# A minibinder against a GPW/gp25 family protein

The target is a GPW/gp25 family protein from Desulfovibrionaceae.

Target sequence: MPIDVTTITSADWSPQVGAPGEIVEQLADIAQAMRIVLTTPKGSDPHRPDFGCEAWRYLDYPVSVSAPNIIREATDAVKKWEPRATLKRVTCVVDGSTVALTLKWVATLGQVQTTEVRYALSSAS

Starting binder: QYLLDEPVDYASDEELRRIISEAVIRAAELPSPRPSGWVLELDFLDPEPGSGRQQVRFRLRRAQ

The two are predicted to dock like this:
């Protein structure tokens, strides 16, 4: 006779930190929050005038000036506005008409995550 | 090849911003050859687990 499977108890959900799917959603939320803060010019959000990043100020400079300033502003903004992420590395590369900013970070789980943001250069010529 | 590779201790986010700002000044003083593929990296280091030390290292390297 078929076995009644309705009594199978699933412990695949933990109320401590949340289920594994909730952890994935948390990491995705953190990554998206980082992208938002890094691509939002400081002062452009009328609800949060201090929110954002000043990296945009440095996009019109030569790479020897722009890249280090972008790294400084990105680090500052992430630490201020996304404290759930602990930065491990911030890398800035200029690739033709774009600036690629790559952030390696960890959250509570300790797995290294990678988030990339690209800025368009306005004065490549 | 130029490498700006100095591990520096810091105790606060304000001190970290100051350290990075000083490294920005140093990077601006480097010769500015025009090879594409320069990569600028800021590494956050934990040199000794449990030591309580926090360090950063700021590197300028060629991608190729």

All structures and binding outcomes here come from computed predictions of the interface, not from measurement.

## The paired strand and the helix beside it

The first variant mutates the binder's Gly37 to Ala and Leu40 to Ser. Gly37, in a loop, has no steady contact; Leu40, in the second strand, lies against target Ala67, Pro68 and Ile71. On this prediction, the pair would make binding stronger, and it becomes the running best. Ser40 keeps the Ala67 contact and a backbone hydrogen bond to target Cys92. Ala37 reaches target Asp95 and binder Trp38 meets target Ser64, which may offset the smaller side chain.

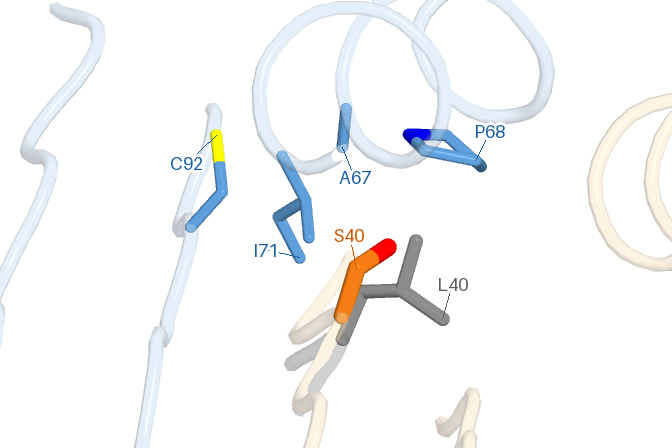
Leu40 to Ser beside target Ala67, Pro68, Ile71 and Cys92, with the old side chain gray, the new one orange and the target blue. Each close-up shows one of several predicted models, with close polar atoms joined by dashes; the text follows the consensus of the predictions, so the two can differ.

Ser40 to Leu next joins Leu42 to Ala and Gln55 to Arg. Ser40 touches target Ala67, Leu42 touches target Ile71, and Gln55 has no steady partner. Together they render the binder less potent at binding in the model. Leu40 regains its contacts, but the pose shifts and the binder's helix loses salt bridges to target Glu73 and Lys79, a possible cost.

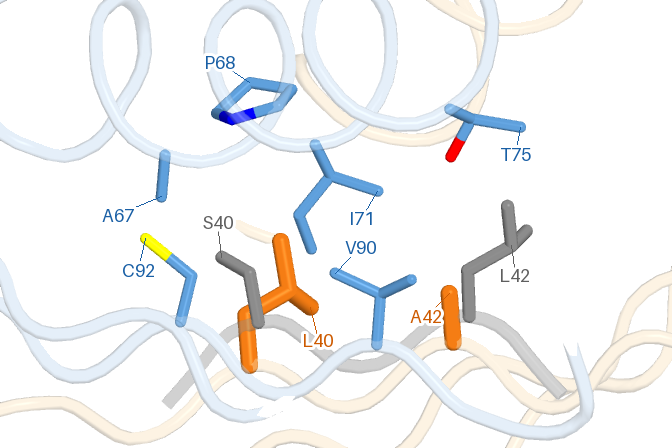
Ser40 to Leu and Leu42 to Ala near target Ala67, Pro68, Ile71 and Val90.

Another variant pairs Ser40 to Leu with Val24 to Thr, replacing a helix residue that rests on target Pro68 and Asn69. As predicted, this mutant looks like a large step backward. Thr24 touches target Ser64 and Pro68, while binder Ile20 leaves target Arg72. A hydroxyl in place of a methyl may suit this partly nonpolar patch poorly.

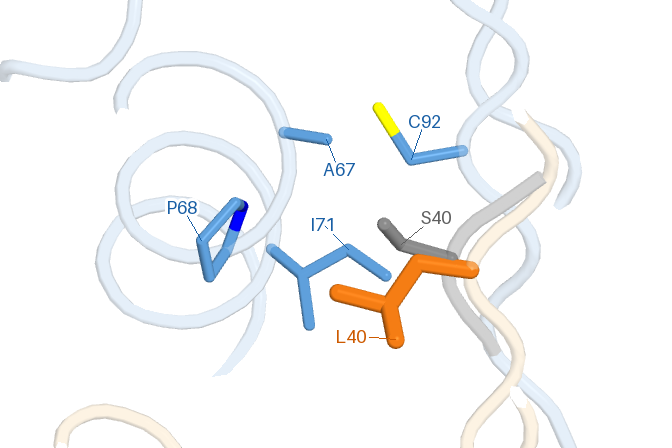
Ser40 to Leu beside target Ala67, Pro68, Ile71 and Cys92.

Ser40 to Leu then accompanies Ala23 to Val, at a helix position without steady contact. Under these mutations, computed affinity moves downward. Val23 finds no partner, and binder Phe58 loses target Pro68, perhaps because the larger side chains alter local packing.

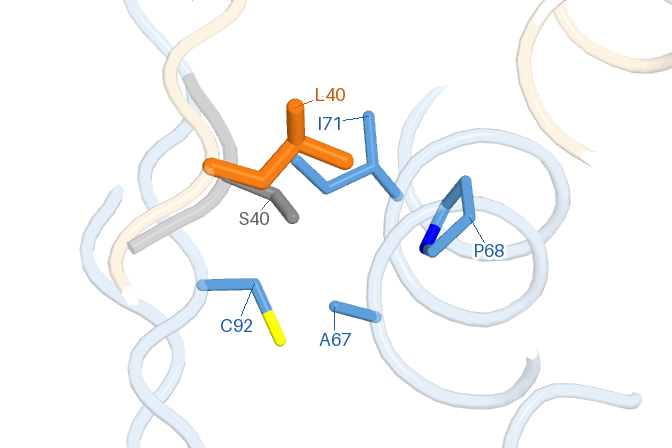
Ser40 to Leu facing target Ala67, Pro68, Ile71 and Cys92.

Further along the binder's strand come Glu41 to Asp and Phe44 to Leu. Glu41 forms a salt bridge with target Arg89 and a hydrogen bond with Thr91; Phe44 lies against target Leu87 and Lys88. The predicted outcome is a large loss of affinity. The model cannot place this variant reliably, so any loss of reach or aromatic surface is only a suspected cause.

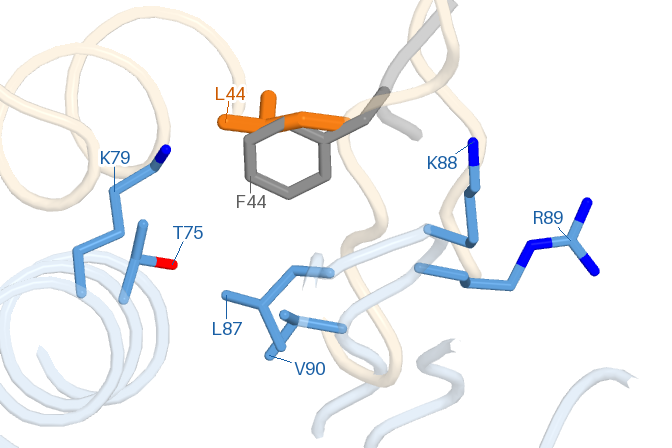
Phe44 to Leu, overlaid on the earlier pose, near target Thr75, Lys79, Leu87 and Lys88.

Leu42 to Ala and Gln55 to Arg return with Ser40 retained; of the two old side chains, only Leu42 touches the target, at Ile71. Predicted binding after these mutations is reduced. Ala42 keeps its backbone hydrogen bond to target Val90 but no longer reaches Ile71, and Arg55 contacts nothing. Lost hydrophobic packing is the likelier cause.

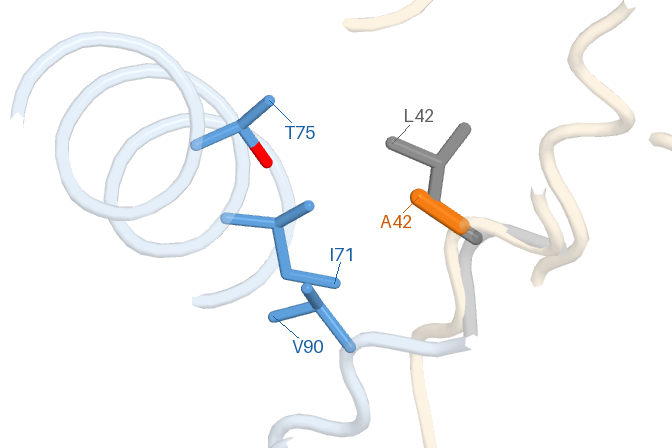
Leu42 to Ala beside target Ile71, Thr75 and Val90.

In the binder's helix, Leu16 to Phe joins Val24 to Thr. Leu16 leans on target Lys79, and Val24 on target Pro68 and Asn69. On this prediction, the pair would make binding weaker. Phe16 meets target Arg72, Thr75 and Asp76, but Thr24 trades Asn69 for Val65, and binder Asp13 loses its salt bridge to Lys79. Threonine, common to two setbacks, is the stronger suspect.

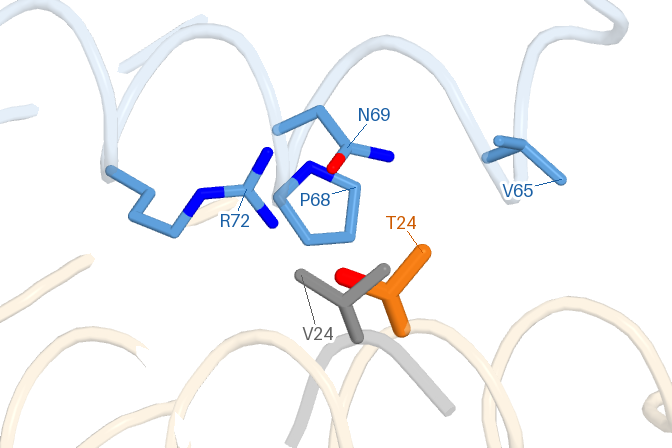
Val24 to Thr among target Val65, Pro68, Asn69 and Arg72.

Ala37 to Met, Leu42 to Tyr and Phe44 to His alter the binder's contacts with target Asp95, Ile71, and Leu87 and Lys88, respectively. They render the binder much less potent at binding in the model, which finds no dependable arrangement. Polar rings may fit badly at two hydrophobic positions, though no contacts are available to show it.

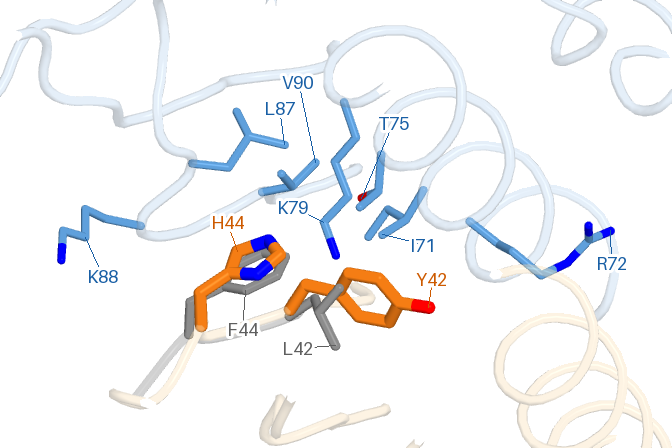
Leu42 to Tyr and Phe44 to His near target Ile71, Thr75, Leu87 and Lys88.

Leu16 to Phe is now combined with Leu42 to Ala, replacing the residues against target Lys79 and Ile71. This mutant looks like a large predicted step backward. Phe16 reaches target Arg72 and Thr75, but Ala42 leaves Ile71, and the binder's helix loses polar links to target Arg72 and Glu73. Leucine at 42 may help seat the helix as well as the strand.

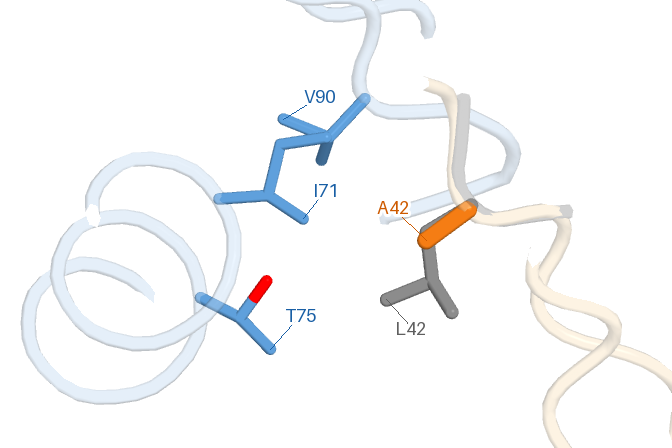
Leu42 to Ala facing target Ile71, Thr75 and Val90.

## Charged and polar contacts

Ala27 to Lys changes a helix residue that grazes target Ser64 and Pro68, while Asp43 to Tyr changes the salt-bridge partner of target Arg89. Under this pair, modelled affinity moves downward. Lys27 touches Pro68, and Tyr43 lies along Arg89 with no charge to match it. Either the lost bridge or a charge beside nonpolar Pro68 could be responsible.

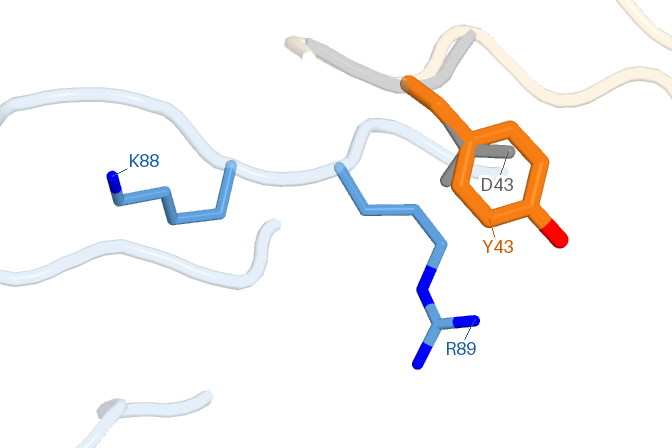
Asp43 to Tyr beside target Lys88 and Arg89.

Two binder serines change next: Ser36 to Ala, in the loop skimming target Val94, and Ser40 to Leu, beside target Ala67. The prediction is a loss of affinity. Leu40 reaches Pro68 and Ile71 again, but Ala36 has no steady contact, and binder Trp38 and Phe58 lose target Ser64 and Pro68. Those losses may outweigh the added packing.

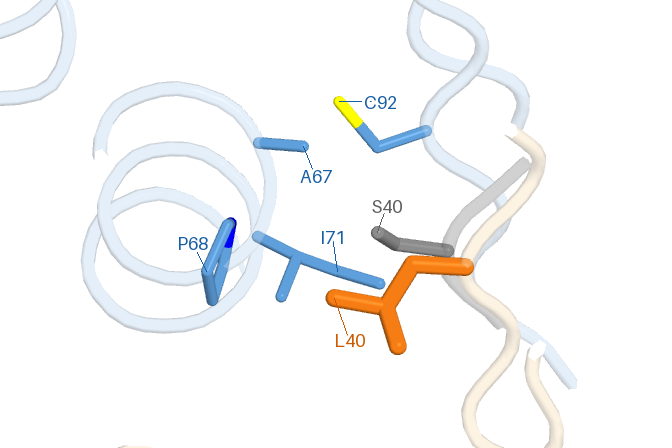
Ser40 to Leu near target Ala67, Pro68, Ile71 and Cys92.

Ile20 to Thr and Asp43 to Ser replace the binder residues meeting target Arg72 and Arg89. Binding afterward is predicted to be about unchanged, and the running best stays. Thr20 still touches Arg72, while Ser43 only brushes target Lys88 and Arg89. The salt bridge therefore seems dispensable here, which weakens it as an explanation for the Tyr43 variant.

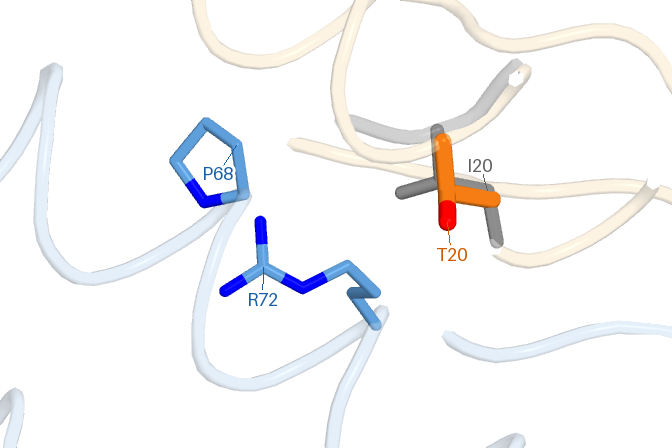
Ile20 to Thr beside target Pro68 and Arg72.

Val24 to Glu and Leu42 to Ile change the residues on target Pro68 and Asn69 and on target Ile71. On this prediction, they would make binding much weaker. Both keep those contacts, and Glu24 adds a hydrogen bond to Asn69, but the binder's helix loses its polar links to target Arg72 and Glu73. One hydrogen bond may not repay partly burying a charge; isoleucine's different branching could also matter.

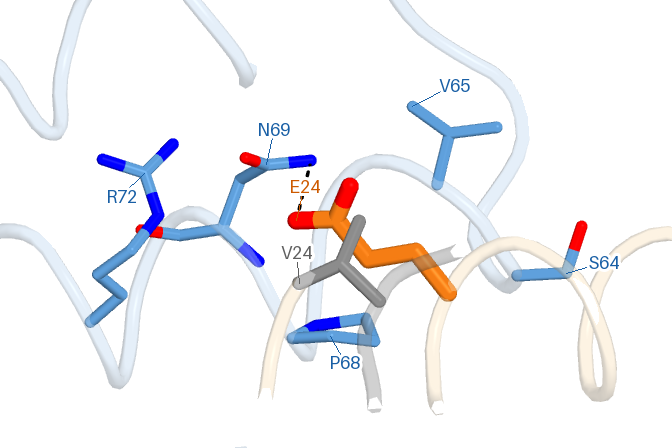
Val24 to Glu among target Ser64, Val65, Pro68, Asn69 and Arg72.

## The binder's helix and the surface around target Pro68

One variant carries Ser21 to Pro, Ala27 to Pro and Leu42 to Pro. Ser21 hydrogen-bonds to target Arg72, Ala27 grazes target Ser64 and Pro68, and Leu42 pairs with the backbone of target Val90. The prolines render the binder far less potent at binding in the model, with no trustworthy placement. Proline lacks a backbone NH, so it probably disrupts both helix and strand.

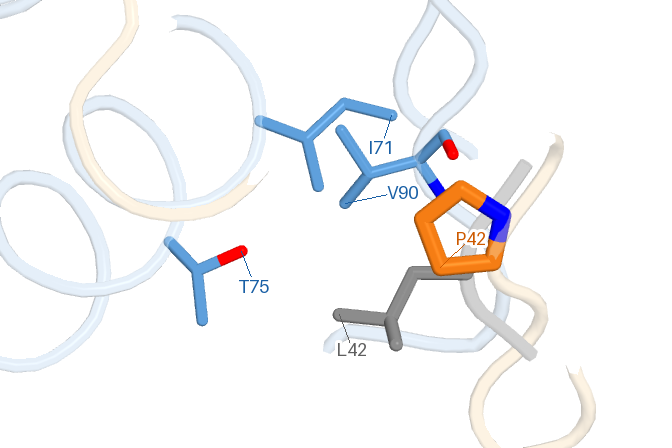
Leu42 to Pro, overlaid on the earlier pose, near target Ile71, Thr75 and Val90.

Ala23 to Val and Ala27 to Met enlarge two helix residues, the first without steady contact, the second just reaching target Ser64 and Pro68. This mutant looks like a predicted improvement and becomes the running best. Met27 settles against Ser64 and Pro68, Val23 brushes Pro68, and binder Phe58 gains target Ile71. Flexible, nonpolar methionine plausibly covers surface that alanine leaves open.

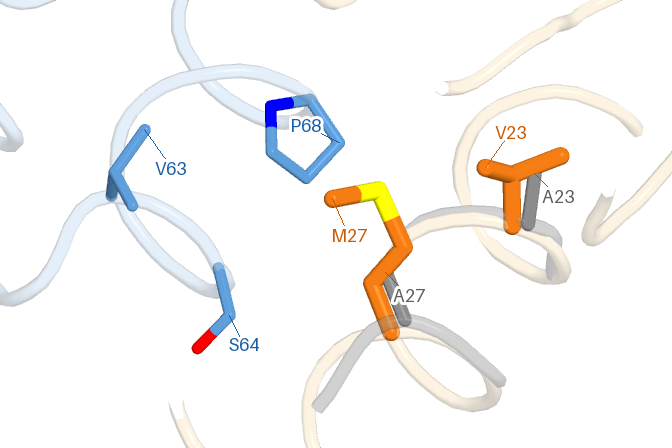
Ala23 to Val and Ala27 to Met near target Val63, Ser64 and Pro68.

On that background, Val24 to Thr joins Leu42 to Ala, again changing the residues against target Pro68, Asn69 and Ile71. Under this pair, predicted affinity moves sharply downward. Thr24 leaves Asn69, Ala42 leaves Ile71, and salt bridges to target Glu73 and Arg89 disappear. The fuller helix apparently cannot make up for these losses.

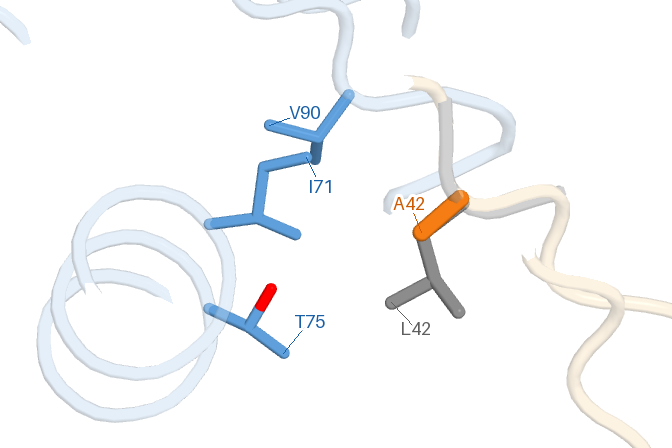
Leu42 to Ala near target Ile71, Thr75 and Val90.

Val8 to Phe, in the binder's first strand and without target contact, comes with Ser40 to Leu; Ser40 now holds only its backbone bond to target Cys92. The predicted outcome is a gain of affinity, and both are carried forward. Leu40 covers target Ala67, Pro68 and Ile71, although the helix loses salt bridges to target Glu73, Asp76 and Lys79. Phe8 makes no steady contact. Leucine made the same contacts in variants that fared worse, so Phe8 or the remodelled helix may matter indirectly.

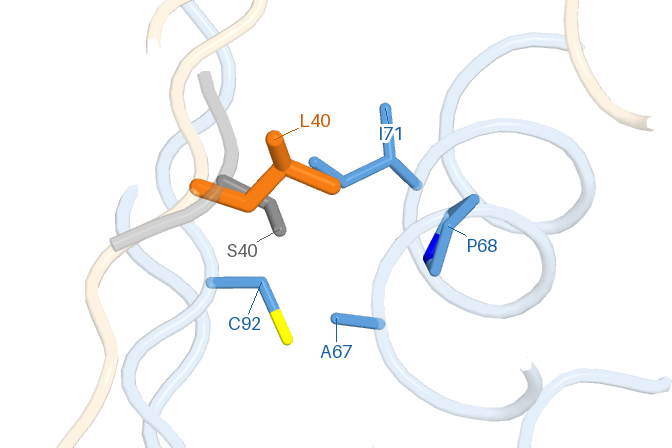
Ser40 to Leu against target Ala67, Pro68, Ile71 and Cys92.

## The loop and the interface margins

Leu16 to Phe, Pro31 to Ile and Ser36 to Ala come together. Leu16 now touches target Arg72, loop residue Pro31 has no steady contact, and Ser36 skims target Val94. Predicted binding is improved, giving a new running best. Phe16 spans Arg72 and target Thr75, Ile31 reaches target Val63 and Ser64, and Ala36 still skims Val94. Since Phe16 and Ala36 also appear in setbacks, the new hydrophobic contact of Ile31 is an attractive but unproven explanation.

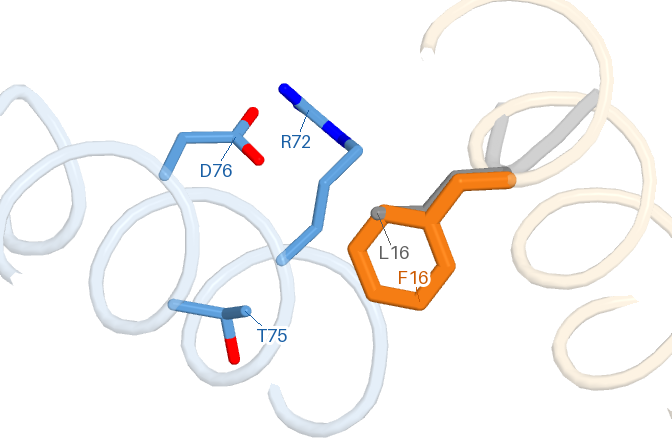
Leu16 to Phe beside target Arg72, Thr75 and Asp76.

Ile31 to Ala and Glu41 to Asp shorten the side chains meeting target Val63 and Ser64 and target Arg89 and Thr91. On this prediction, they would make binding much weaker. Neither new residue keeps a steady contact. Aspartate retains the charge, so reach is probably what both positions lack.

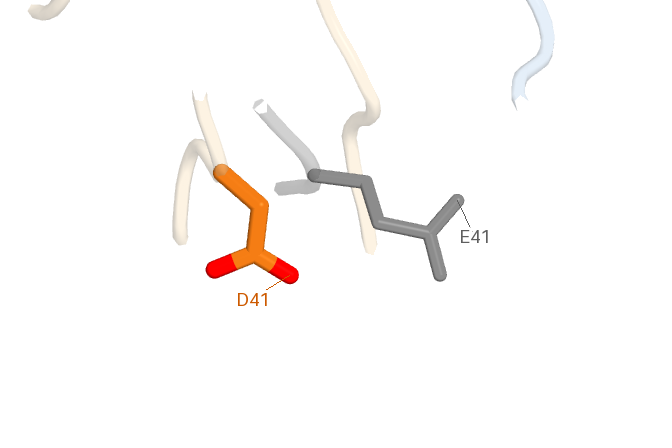
Glu41 to Asp, with the old binder overlaid on the new pose and no target residue close enough to draw.

## The interface as a whole

The best design is the variant that introduced Phe16, Ile31 and Ala36. It also carries Phe8, Val23, Met27 and Ala37, with the original Leu40 restored. Its modelled interface is confident, and its predicted binding is far better than the starting binder's.

Final binder: QYLLDEPFDYASDEEFRRIISEVVIRMAELISPRPAAWVLELDFLDPEPGSGRQQVRFRLRRAQ

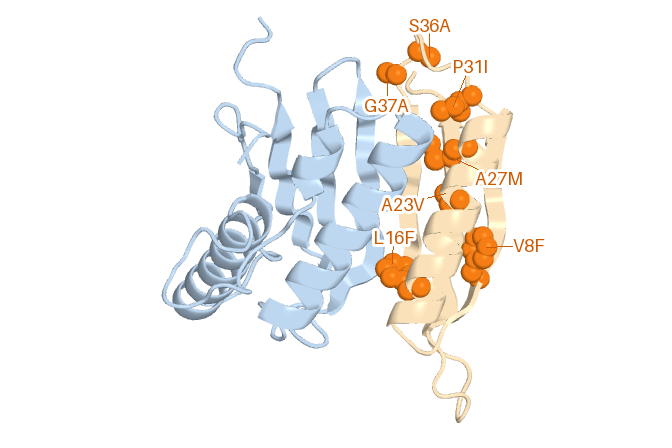
The final complex, with the target pale blue, the binder pale orange and side chains that differ from the start as orange spheres.

The predictions favor a binder strand whose residues 38, 40, 42 and 44 hydrogen-bond to the backbone of target Val94, Cys92, Val90 and Lys88. They favor leucine at 42 against target Ile71, phenylalanine at 44 against target Leu87, and glutamate at 41, long enough to reach target Arg89 and Thr91. Position 40 accepts serine or leucine depending on context, while 20 and 43 tolerate small polar residues.

Alongside the strand, they favor nonpolar cover for target Val63, Ser64 and Pro68 from binder Val23, Val24, Met27 and Ile31, with Phe16 by target Thr75 in this setting. The helix's salt bridges appear expendable. They disfavor polar or charged residues at 24, replacing Leu42 or Phe44, shortening 31 or 41, and proline in the helix or strand. Because every variant changes several residues, these individual preferences remain inferences.